# Designing a minibinder for Xenovulene A biosynthesis cluster protein asL2

The target is Xenovulene A biosynthesis cluster protein asL2 from Sordariomycetes, possibly just one domain of it.

Target sequence: MAAPSLESNWLVQIPNQSGSHVAQARKDSFAEHMSYNKTHIEAGRMVLAGPLVEALPQDGQPPVITGSIMVWKATAGEREMLDKWLSDNPFATSGVWDLTKMECTPFLCGVRKGL

Starting binder sequence: SAVFAYARYVYRQLEEQKSDLQEELKSDDDEDSVRSKKRAIRAINDVLGIIEEGLGNGDEAKLKRYLLS

This is the structural model for those sequences.
Amino acid sequence: MAAPSLESNWLVQIPNQSGSHVAQARKDSFAEHMSYNKTHIEAGRMVLAGPLVEALPQDGQPPVITGSIMVWKATAGEREMLDKWLSDNPFATSGVWDLTKMECTPFLCGVRKGL
Amino acid sequence: SAVFAYARYVYRQLEEQKSDLQEELKSDDDEDSVRSKKRAIRAINDVLGIIEEGLGNGDEAKLKRYLLS
């Protein structure tokens, strides 16, 4: 039996754009973003996702959302396709995300436990 | 739970957005605008379906997975 290999992943962090338009753009594109993400979640490509926050919430205070963090199951050969999927996301096309500040970090995942 | 309460809040917000879009469609003569609004409505219906299933089955994990991503 061959030794199991670690899962090739990309850690993706995308800050939101600066500006007063972002809150409304996020509200307006929220459903499309969720429906788009569902496709990738169901396909097993987006394996971790959530909002980036300025600080973890305390005592019921709502968080200040500053962007998005995701883990994508993709190899080095699939990076171009991942870039396309990220740029097609409704948060990208509606002006929520600042793709010029996106960080994509390759890593080998050995542990990922579901919520 | 807080997740179920959030899901109900999102559901109401999306119902309102959908109703507004449907009303706007009644007088919209622009092909690109109509196409965009219909696409938005389809996405809303998809998310409403997710919420209905999660709430109906008490499936907190499903709601977290799709509403907080």
């Amino acid at each position: 039996m061959a030794a199991p290999s670690l899962e090739s992943n990309w850690l993706v962090q995308i800050p939101n754009q600066s500006g007063s338009h972002v809150a409304q753009a996020r509200k307006d594109s929220f459903a499309e973003h969720m429906s788009y993400n569902k496709t990738h979640i169901e396909a097993g490509r987006m394996v971790l996702a959530g909002p980036l926050v300025e600080a973890l919430p305390q005592d019921g205070q709502p968080p200040v959302i500053t962007g998005s963090i995701m883990v994508w199951k993709a190899t080095a050969g699939e990076r171009e396709m991942l870039d396309k999927w990220l740029s097609d996301n409704p948060f990208a096309t509606s002006g929520v995300w600042d793709l010029t500040k996106m960080e994509c970090t390759p890593f080998l995942c050995g542990v990922r436990k579901g919520l | 739970s807080a997740v179920f309460a959030y899901a109900r809040y999102v559901y109401r917000q999306l119902e309102e957005q959908k109703s507004d879009l449907q009303e706007e469609l009644k007088s919209d003569d622009d092909e690109d605008s109509v196409r965009s609004k219909k696409r938005a409505i389809r996405a809303i219906n998809d998310v409403l379906g997710i919420i209905e299933e999660g709430l109906g089955n008490g499936d907190e994990a499903k709601l977290k997975r799709y509403l907080l991503s």

Every structure and outcome here is a computed prediction, and none rests on a binding measurement.

## Trial 1: Q13R

Gln13, in the binder's first helix, has no steady contact with the target. What does arginine do there?

Prediction: Q13R is expected to enhance affinity, and the design becomes the reference. Arg13 only grazes the target's Lys27 and Phe30. Nearby, however, binder Leu14 now rests on target Ala31, and binder Gln17 moves its hydrogen bond from the backbone of Lys27 to that of Asp28. The benefit may come from a better seating of the whole helix.

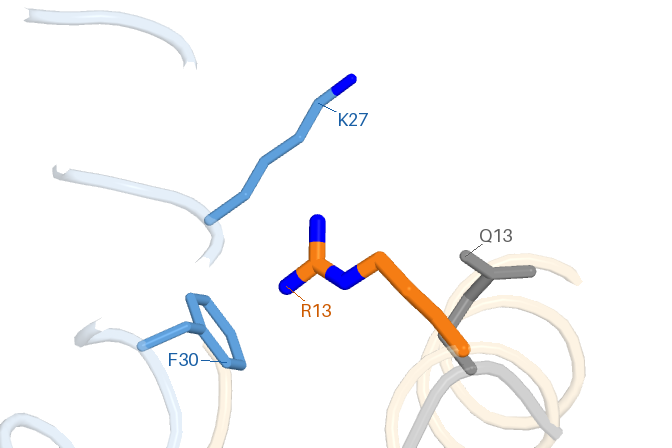
Q13R beside target Lys27 and Phe30, with the old side chain in gray, the new one in orange and the target's residues in blue. Throughout, dashed lines are the polar contacts of just the one model drawn; some don't hold up in repeat predictions, and the text doesn't count them.

## Trial 2: S69N

Ser69, at the binder's C-terminal tip, hydrogen-bonds to target Asn37. How does asparagine compare?

Prediction: The substitution is computed to be favorable and is carried forward. Asn69 keeps the bond to Asn37, adds a backbone hydrogen bond with target His33, and packs against Asn37 and Ala49. The larger amide probably fills this spot more fully while remaining a good polar partner.

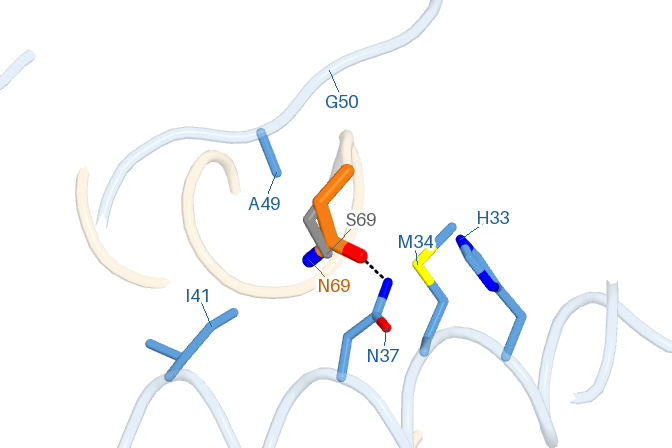
S69N with target His33, Met34, Asn37, Ile41, Ala49 and Gly50.

## Trial 3: L14N and N69G

In the binder, Leu14 of helix 1 lies against target Ala31, while Asn69 contacts His33, Asn37 and Ala49. What if the first becomes asparagine and the second glycine?

Prediction: The pair is predicted to destabilize the complex severely, so the reference stands. No reliable binding pose emerges. Plausibly, a polar group suits Ala31 poorly and glycine gives up the tip's side-chain contacts, but the two effects cannot be separated.

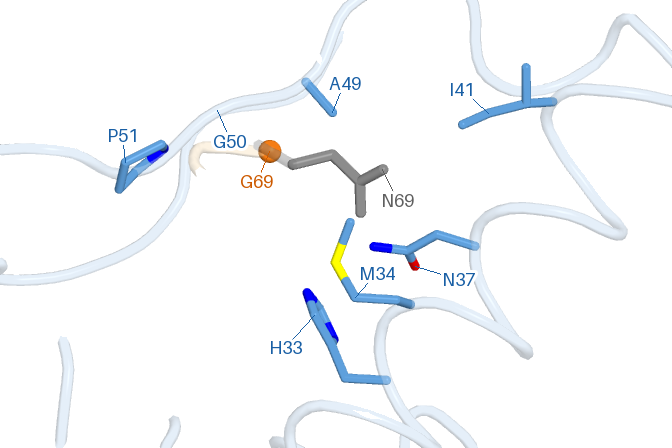
N69G with target His33, Met34, Asn37, Ile41, Ala49, Gly50 and Pro51.

## Trial 4: Q17M

Gln17, in binder helix 1, hydrogen-bonds to the backbone of target Asp28. Can methionine, of similar length, take its place?

Prediction: Q17M is expected to reduce affinity sharply and is set aside. Met17 lies against Asp28, but the hydrogen bond is gone. Nonpolar contact with an acidic residue is probably a poor exchange for it.

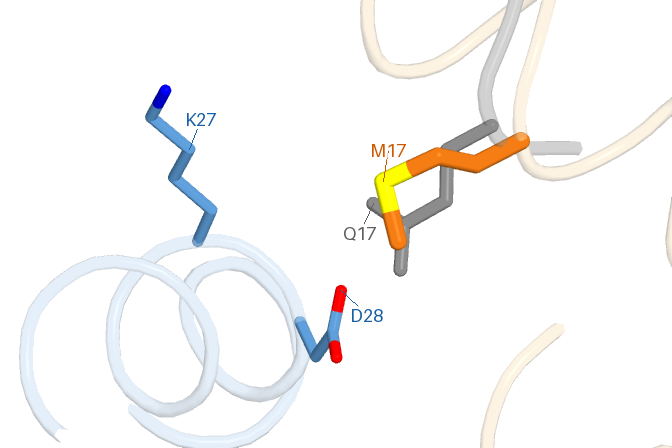
Q17M near target Lys27 and Asp28.

## Trial 5: Q17R

What about arginine in place of the same Gln17, with its bond to the Asp28 backbone?

Prediction: This is computed to be strongly unfavorable, and glutamine stays. Arg17 keeps the hydrogen bond, packs on Asp28 and even forms a salt bridge with target Glu32. Yet binder Ala43 and Ile44 both lose contact with target Ala31. Position 17 seems to need a hydrogen bond from a side chain small enough to leave that packing undisturbed.

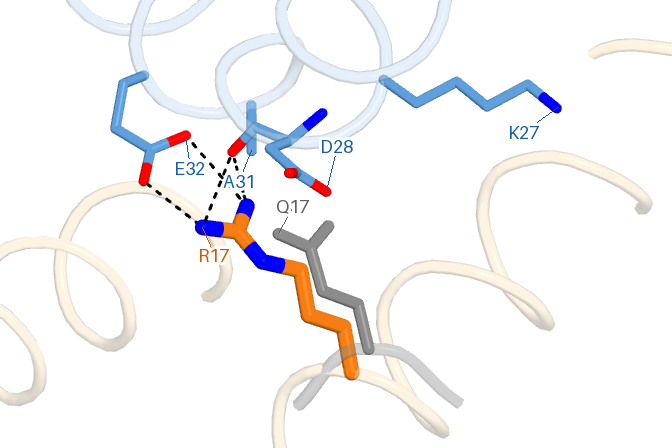
Q17R with target Lys27, Asp28, Ala31 and Glu32.

## Trial 6: R65D and Y66R

In binder helix 3, Arg65 leans on target Ile41, and Tyr66 on Lys38, Ile41 and Glu42. How do aspartate at 65 and arginine at 66 fare?

Prediction: Together they are expected to hurt badly, and neither is kept. The binder has no dependable modelled position. Aspartate may be too short and polar to cover Ile41, and arginine trades an aromatic ring for a positive charge near Lys38. Either could be responsible.

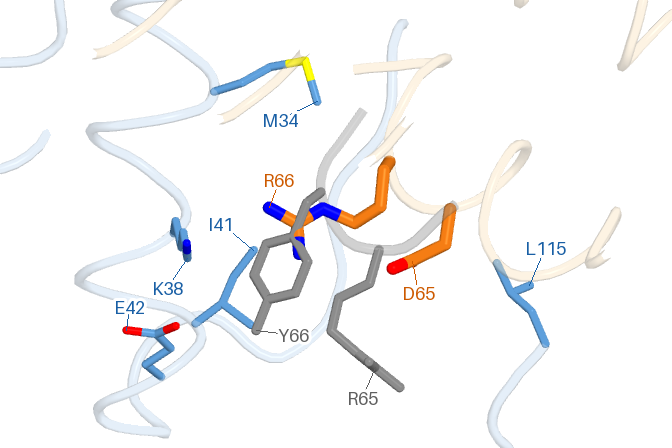
R65D and Y66R with target Met34, Lys38, Ile41, Glu42 and Leu115.

## Trial 7: A40Q

Ala40, in binder helix 2, just brushes target Glu32. Does the longer glutamine make a difference?

Prediction: Affinity is expected to stay about the same, and the reference keeps alanine. Gln40 packs against Glu32 without forming a hydrogen bond. Extra contact with this charged side chain apparently adds little.

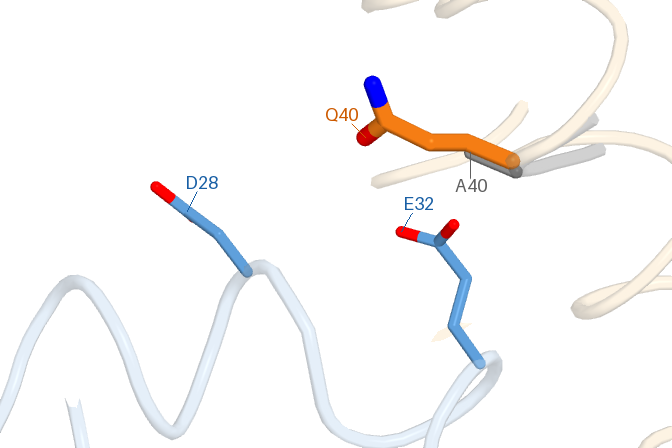
A40Q near target Asp28 and Glu32.

## Trial 8: R65Y

Binder Arg65 rests on target Ile41. What happens with a tyrosine ring there?

Prediction: R65Y is predicted to destabilize the complex greatly and is dropped. Tyr65 reaches Ile41 and Ala49, but the pose shifts. Binder Ala61 meets target Leu115, and binder Asn69 gains contacts with Arg26 and Met34. Meanwhile, the binder's Val10, Leu14 and Tyr66 come away from Phe30, Ala31 and Ile41, respectively. The rigid ring seems to fit only at the expense of packing elsewhere.

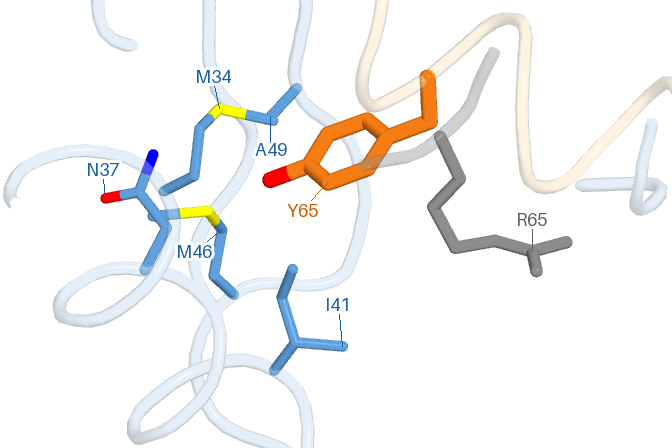
R65Y, with the old binder laid onto the new pose, near target Met34, Asn37, Ile41, Met46 and Ala49.

## Trial 9: A40L and I44L

In binder helix 2, Ala40 lightly touches target Glu32 and Ile44 packs against Ala31. What follows if both become leucine?

Prediction: The pair is expected to reduce affinity, so the reference is unchanged. Leu40 lies against Glu32 and Leu44 still meets Ala31, but binder Ala43 loses its contact with Ala31. Added bulk or altered branching may lift the helix a little, though neither substitution can be singled out.

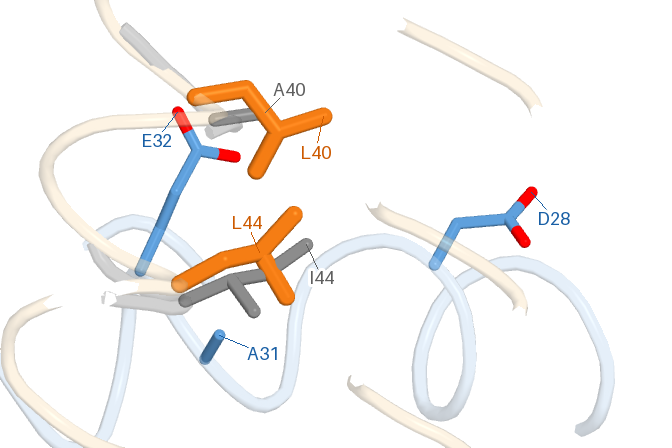
A40L and I44L with target Asp28, Ala31 and Glu32.

## Trial 10: V10I and D46E

Val10 of binder helix 1 packs against target Phe30. Asp46 of helix 2 rests on and hydrogen-bonds to target Ser35, and forms a salt bridge with Lys38. What does one more carbon in each side chain do?

Prediction: The pair is expected to help, and this design becomes the reference. Ile10 stays on Phe30. Glu46 keeps the hydrogen bond and salt bridge, though not the packing on Ser35, and binder Arg13 now settles against target Lys27. Both substitutions preserve the chemistry and may refine the fit, but their separate shares are unknown.

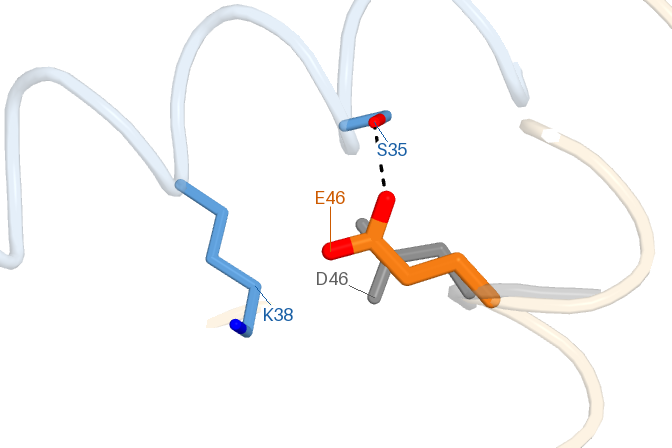
D46E with target Ser35 and Lys38.

## Trial 11: R65S

Can a small serine do the job of binder Arg65 against target Ile41?

Prediction: A large loss of affinity is expected, and arginine remains. Ser65 hardly reaches Ile41. Binder Leu14 also leaves target Ala31, and binder Asn69 no longer packs against Asn37. Arginine's long hydrocarbon stem probably provides support that serine cannot.

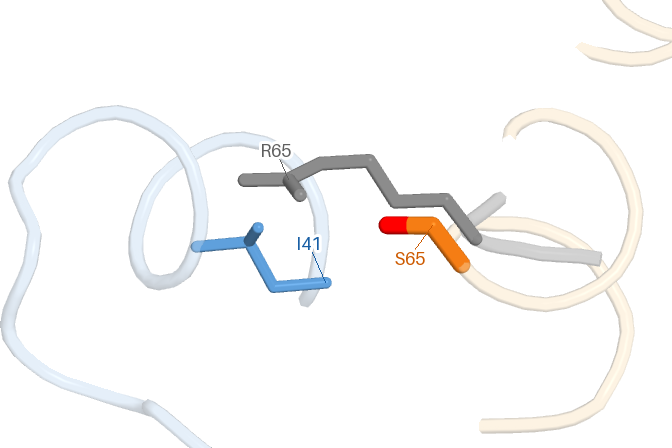
R65S beside target Ile41.

## Trial 12: A43N

Ala43, in binder helix 2, sits against target Ala31 and Glu32. How does asparagine behave here?

Prediction: A43N is computed to be highly unfavorable and is not retained. No trustworthy pose is found. The helices probably approach so closely here that a methyl group fits where a larger, polar amide does not. Asparagine is also a weaker helix former than alanine.

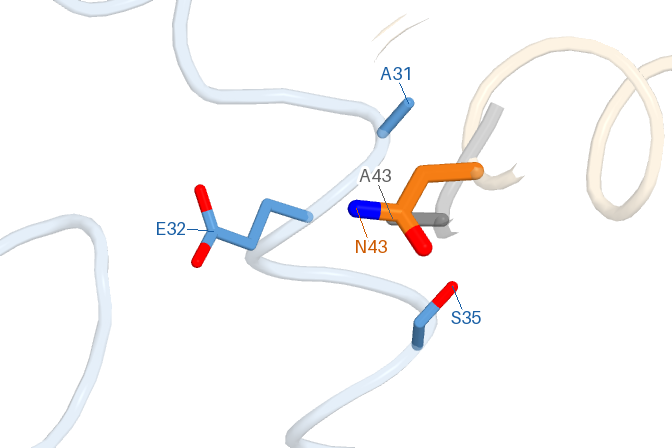
A43N with target Ala31, Glu32 and Ser35.

## Trial 13: Q17Y and A40L

Binder Gln17 bonds to the backbone of target Asp28, and binder Ala40 skims Glu32. What do tyrosine at 17 and leucine at 40 bring?

Prediction: The combination is predicted to destabilize the complex heavily, and the reference holds. The complex has no convincing modelled arrangement. Tyrosine is the likelier cause, since methionine and arginine at 17 are each predicted to be costly alone, but a contribution from Leu40 cannot be excluded.

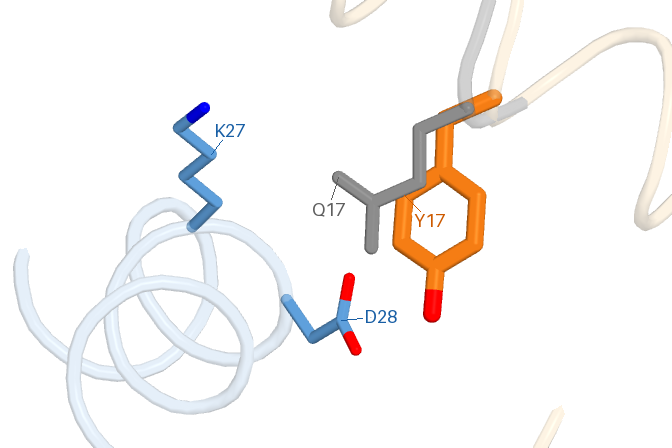
Q17Y near target Lys27 and Asp28.

## Trial 14: L14R

Binder Leu14 covers target Ala31. Can arginine serve here, as it does next door at 13?

Prediction: L14R is expected to hurt considerably, so leucine stays. No pose can be assigned with confidence. A long, charged side chain likely fits badly against the small, nonpolar Ala31. This agrees with trial 3, where the polar Asn14 is part of a pair computed to be very unfavorable.

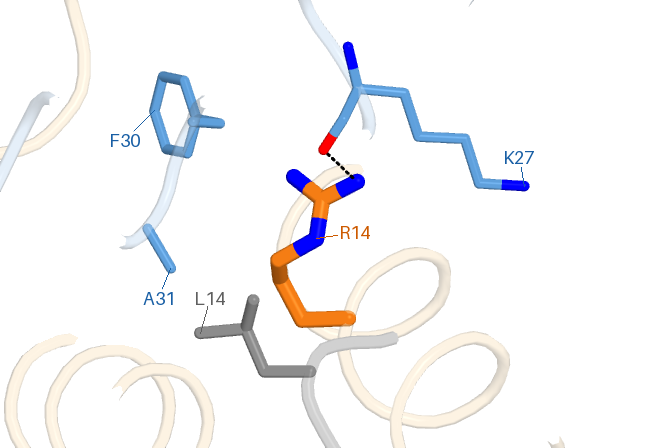
L14R with target Lys27, Phe30 and Ala31.

## Trial 15: Y6F

Tyr6, early in binder helix 1, makes only glancing contact with target Phe30. Does removing its hydroxyl matter?

Prediction: The substitution is computed to be essentially neutral and is not carried forward. Phe6 touches Phe30 just as lightly, which suggests that the hydroxyl contributes little at this edge of the interface.

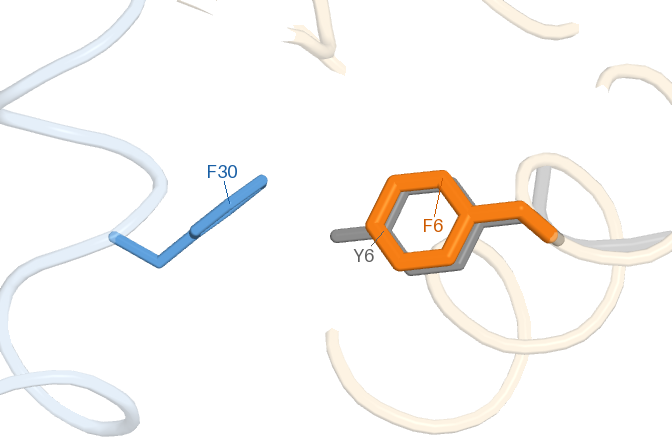
Y6F beside target Phe30.

## Trial 16: R13Y

Binder Arg13 now lies along target Lys27. How does tyrosine compare?

Prediction: Affinity is expected to fall steeply, and the reference keeps Arg13. Tyr13 only grazes Lys27 and Asp28. Binder Leu14 loses target Ala31, and binder Gln17 loses its bond to Asp28, the very contacts that arrive with arginine in trial 1. This supports the idea that position 13 influences how helix 1 sits.

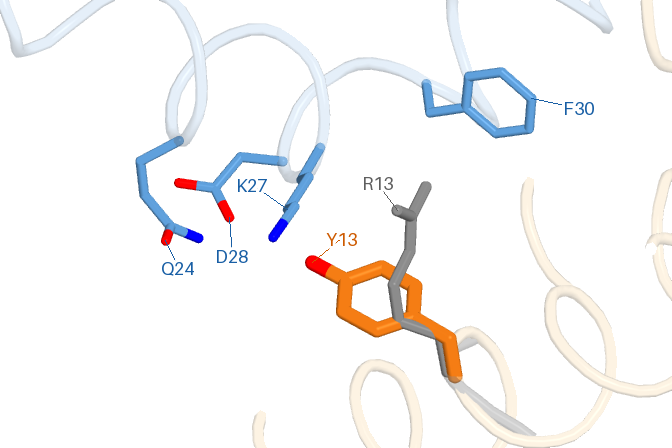
R13Y with target Gln24, Lys27, Asp28 and Phe30.

## Trial 17: R65K

What if lysine replaces binder Arg65 on target Ile41?

Prediction: The complex is predicted to be about as stable as before, and the reference retains arginine. Lys65 packs against Ile41 too. Taken with the tyrosine and serine variants, this suggests that the position needs a long, flexible side chain. Whether the positive charge also matters remains open.

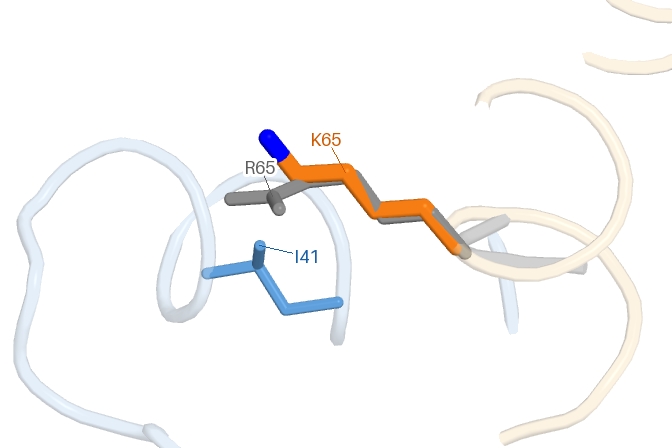
R65K beside target Ile41.

## Trial 18: I44V and Y66L

Binder Ile44 contacts target Ala31, and binder Tyr66 spans Lys38 and Ile41. What happens with the smaller valine at 44 and leucine at 66?

Prediction: The pair is computed to be strongly unfavorable and is discarded. Val44 still meets Ala31, but Leu66 turns to target Met34, which binder Val47 now touches too. Binder Arg65 also loses Ile41. The uncovering of Ile41 points toward Y66L as the cause, although neither substitution is tested alone.

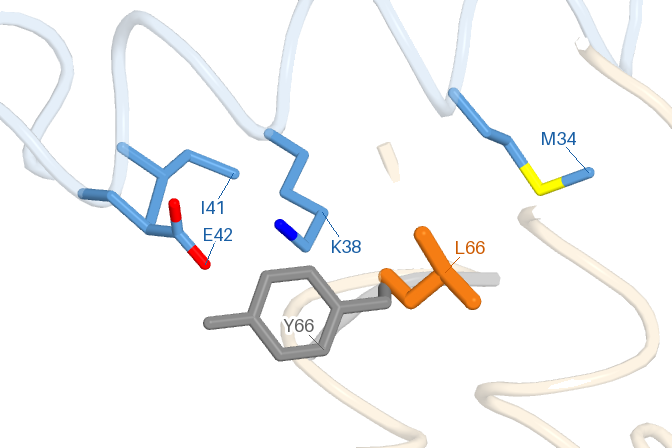
Y66L with target Met34, Lys38, Ile41 and Glu42.

## The resulting design

The best design overall comes from trial 10 and carries V10I, Q13R, D46E and S69N. It is predicted to bind far better than the starting design, with a confidently modelled interface.

Final binder sequence: SAVFAYARYIYRRLEEQKSDLQEELKSDDDEDSVRSKKRAIRAINEVLGIIEEGLGNGDEAKLKRYLLN

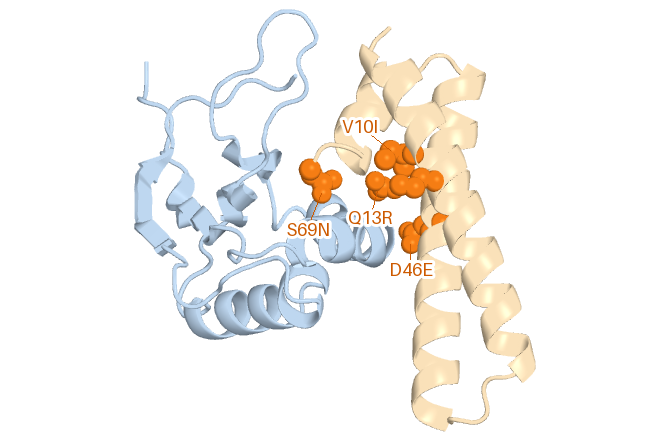
The whole final complex, with the target in pale blue, the binder in pale orange and the side chains that differ from the start as orange spheres.

## What this target wants from a binder

The predictions favor close, nonpolar packing around target Ala31, supplied by the binder's Leu14, Ala43, Ile44 and Val47, with Ile10 on neighboring Phe30. Position 43 appears to need a small side chain, and position 14 a hydrophobic one.

Around this core, they favor binder Arg13 along target Lys27 and Gln17 bonded to the Asp28 backbone. Complementary charges flank it: binder Arg39 pairs with Glu32, and binder Glu46 pairs with Lys38 while bonding to Ser35.

Farther along, the favored design covers target Lys38 with Ile50 and Tyr66, and target Ile41 with Tyr66 and a long, flexible arginine at 65, where lysine does about as well. Asparagine at 69 fits against target Asn37 and Ala49. Binder positions 6 and 40 look more forgiving, accepting phenylalanine and glutamine, respectively, without predicted gain.

The predictions argue against charge or added bulk in the core, tyrosine at 13 or 65, a short residue at 65, and any of the tested replacements for Gln17. They also disfavor new contacts that come at the cost of the packing on Ala31 or Ile41.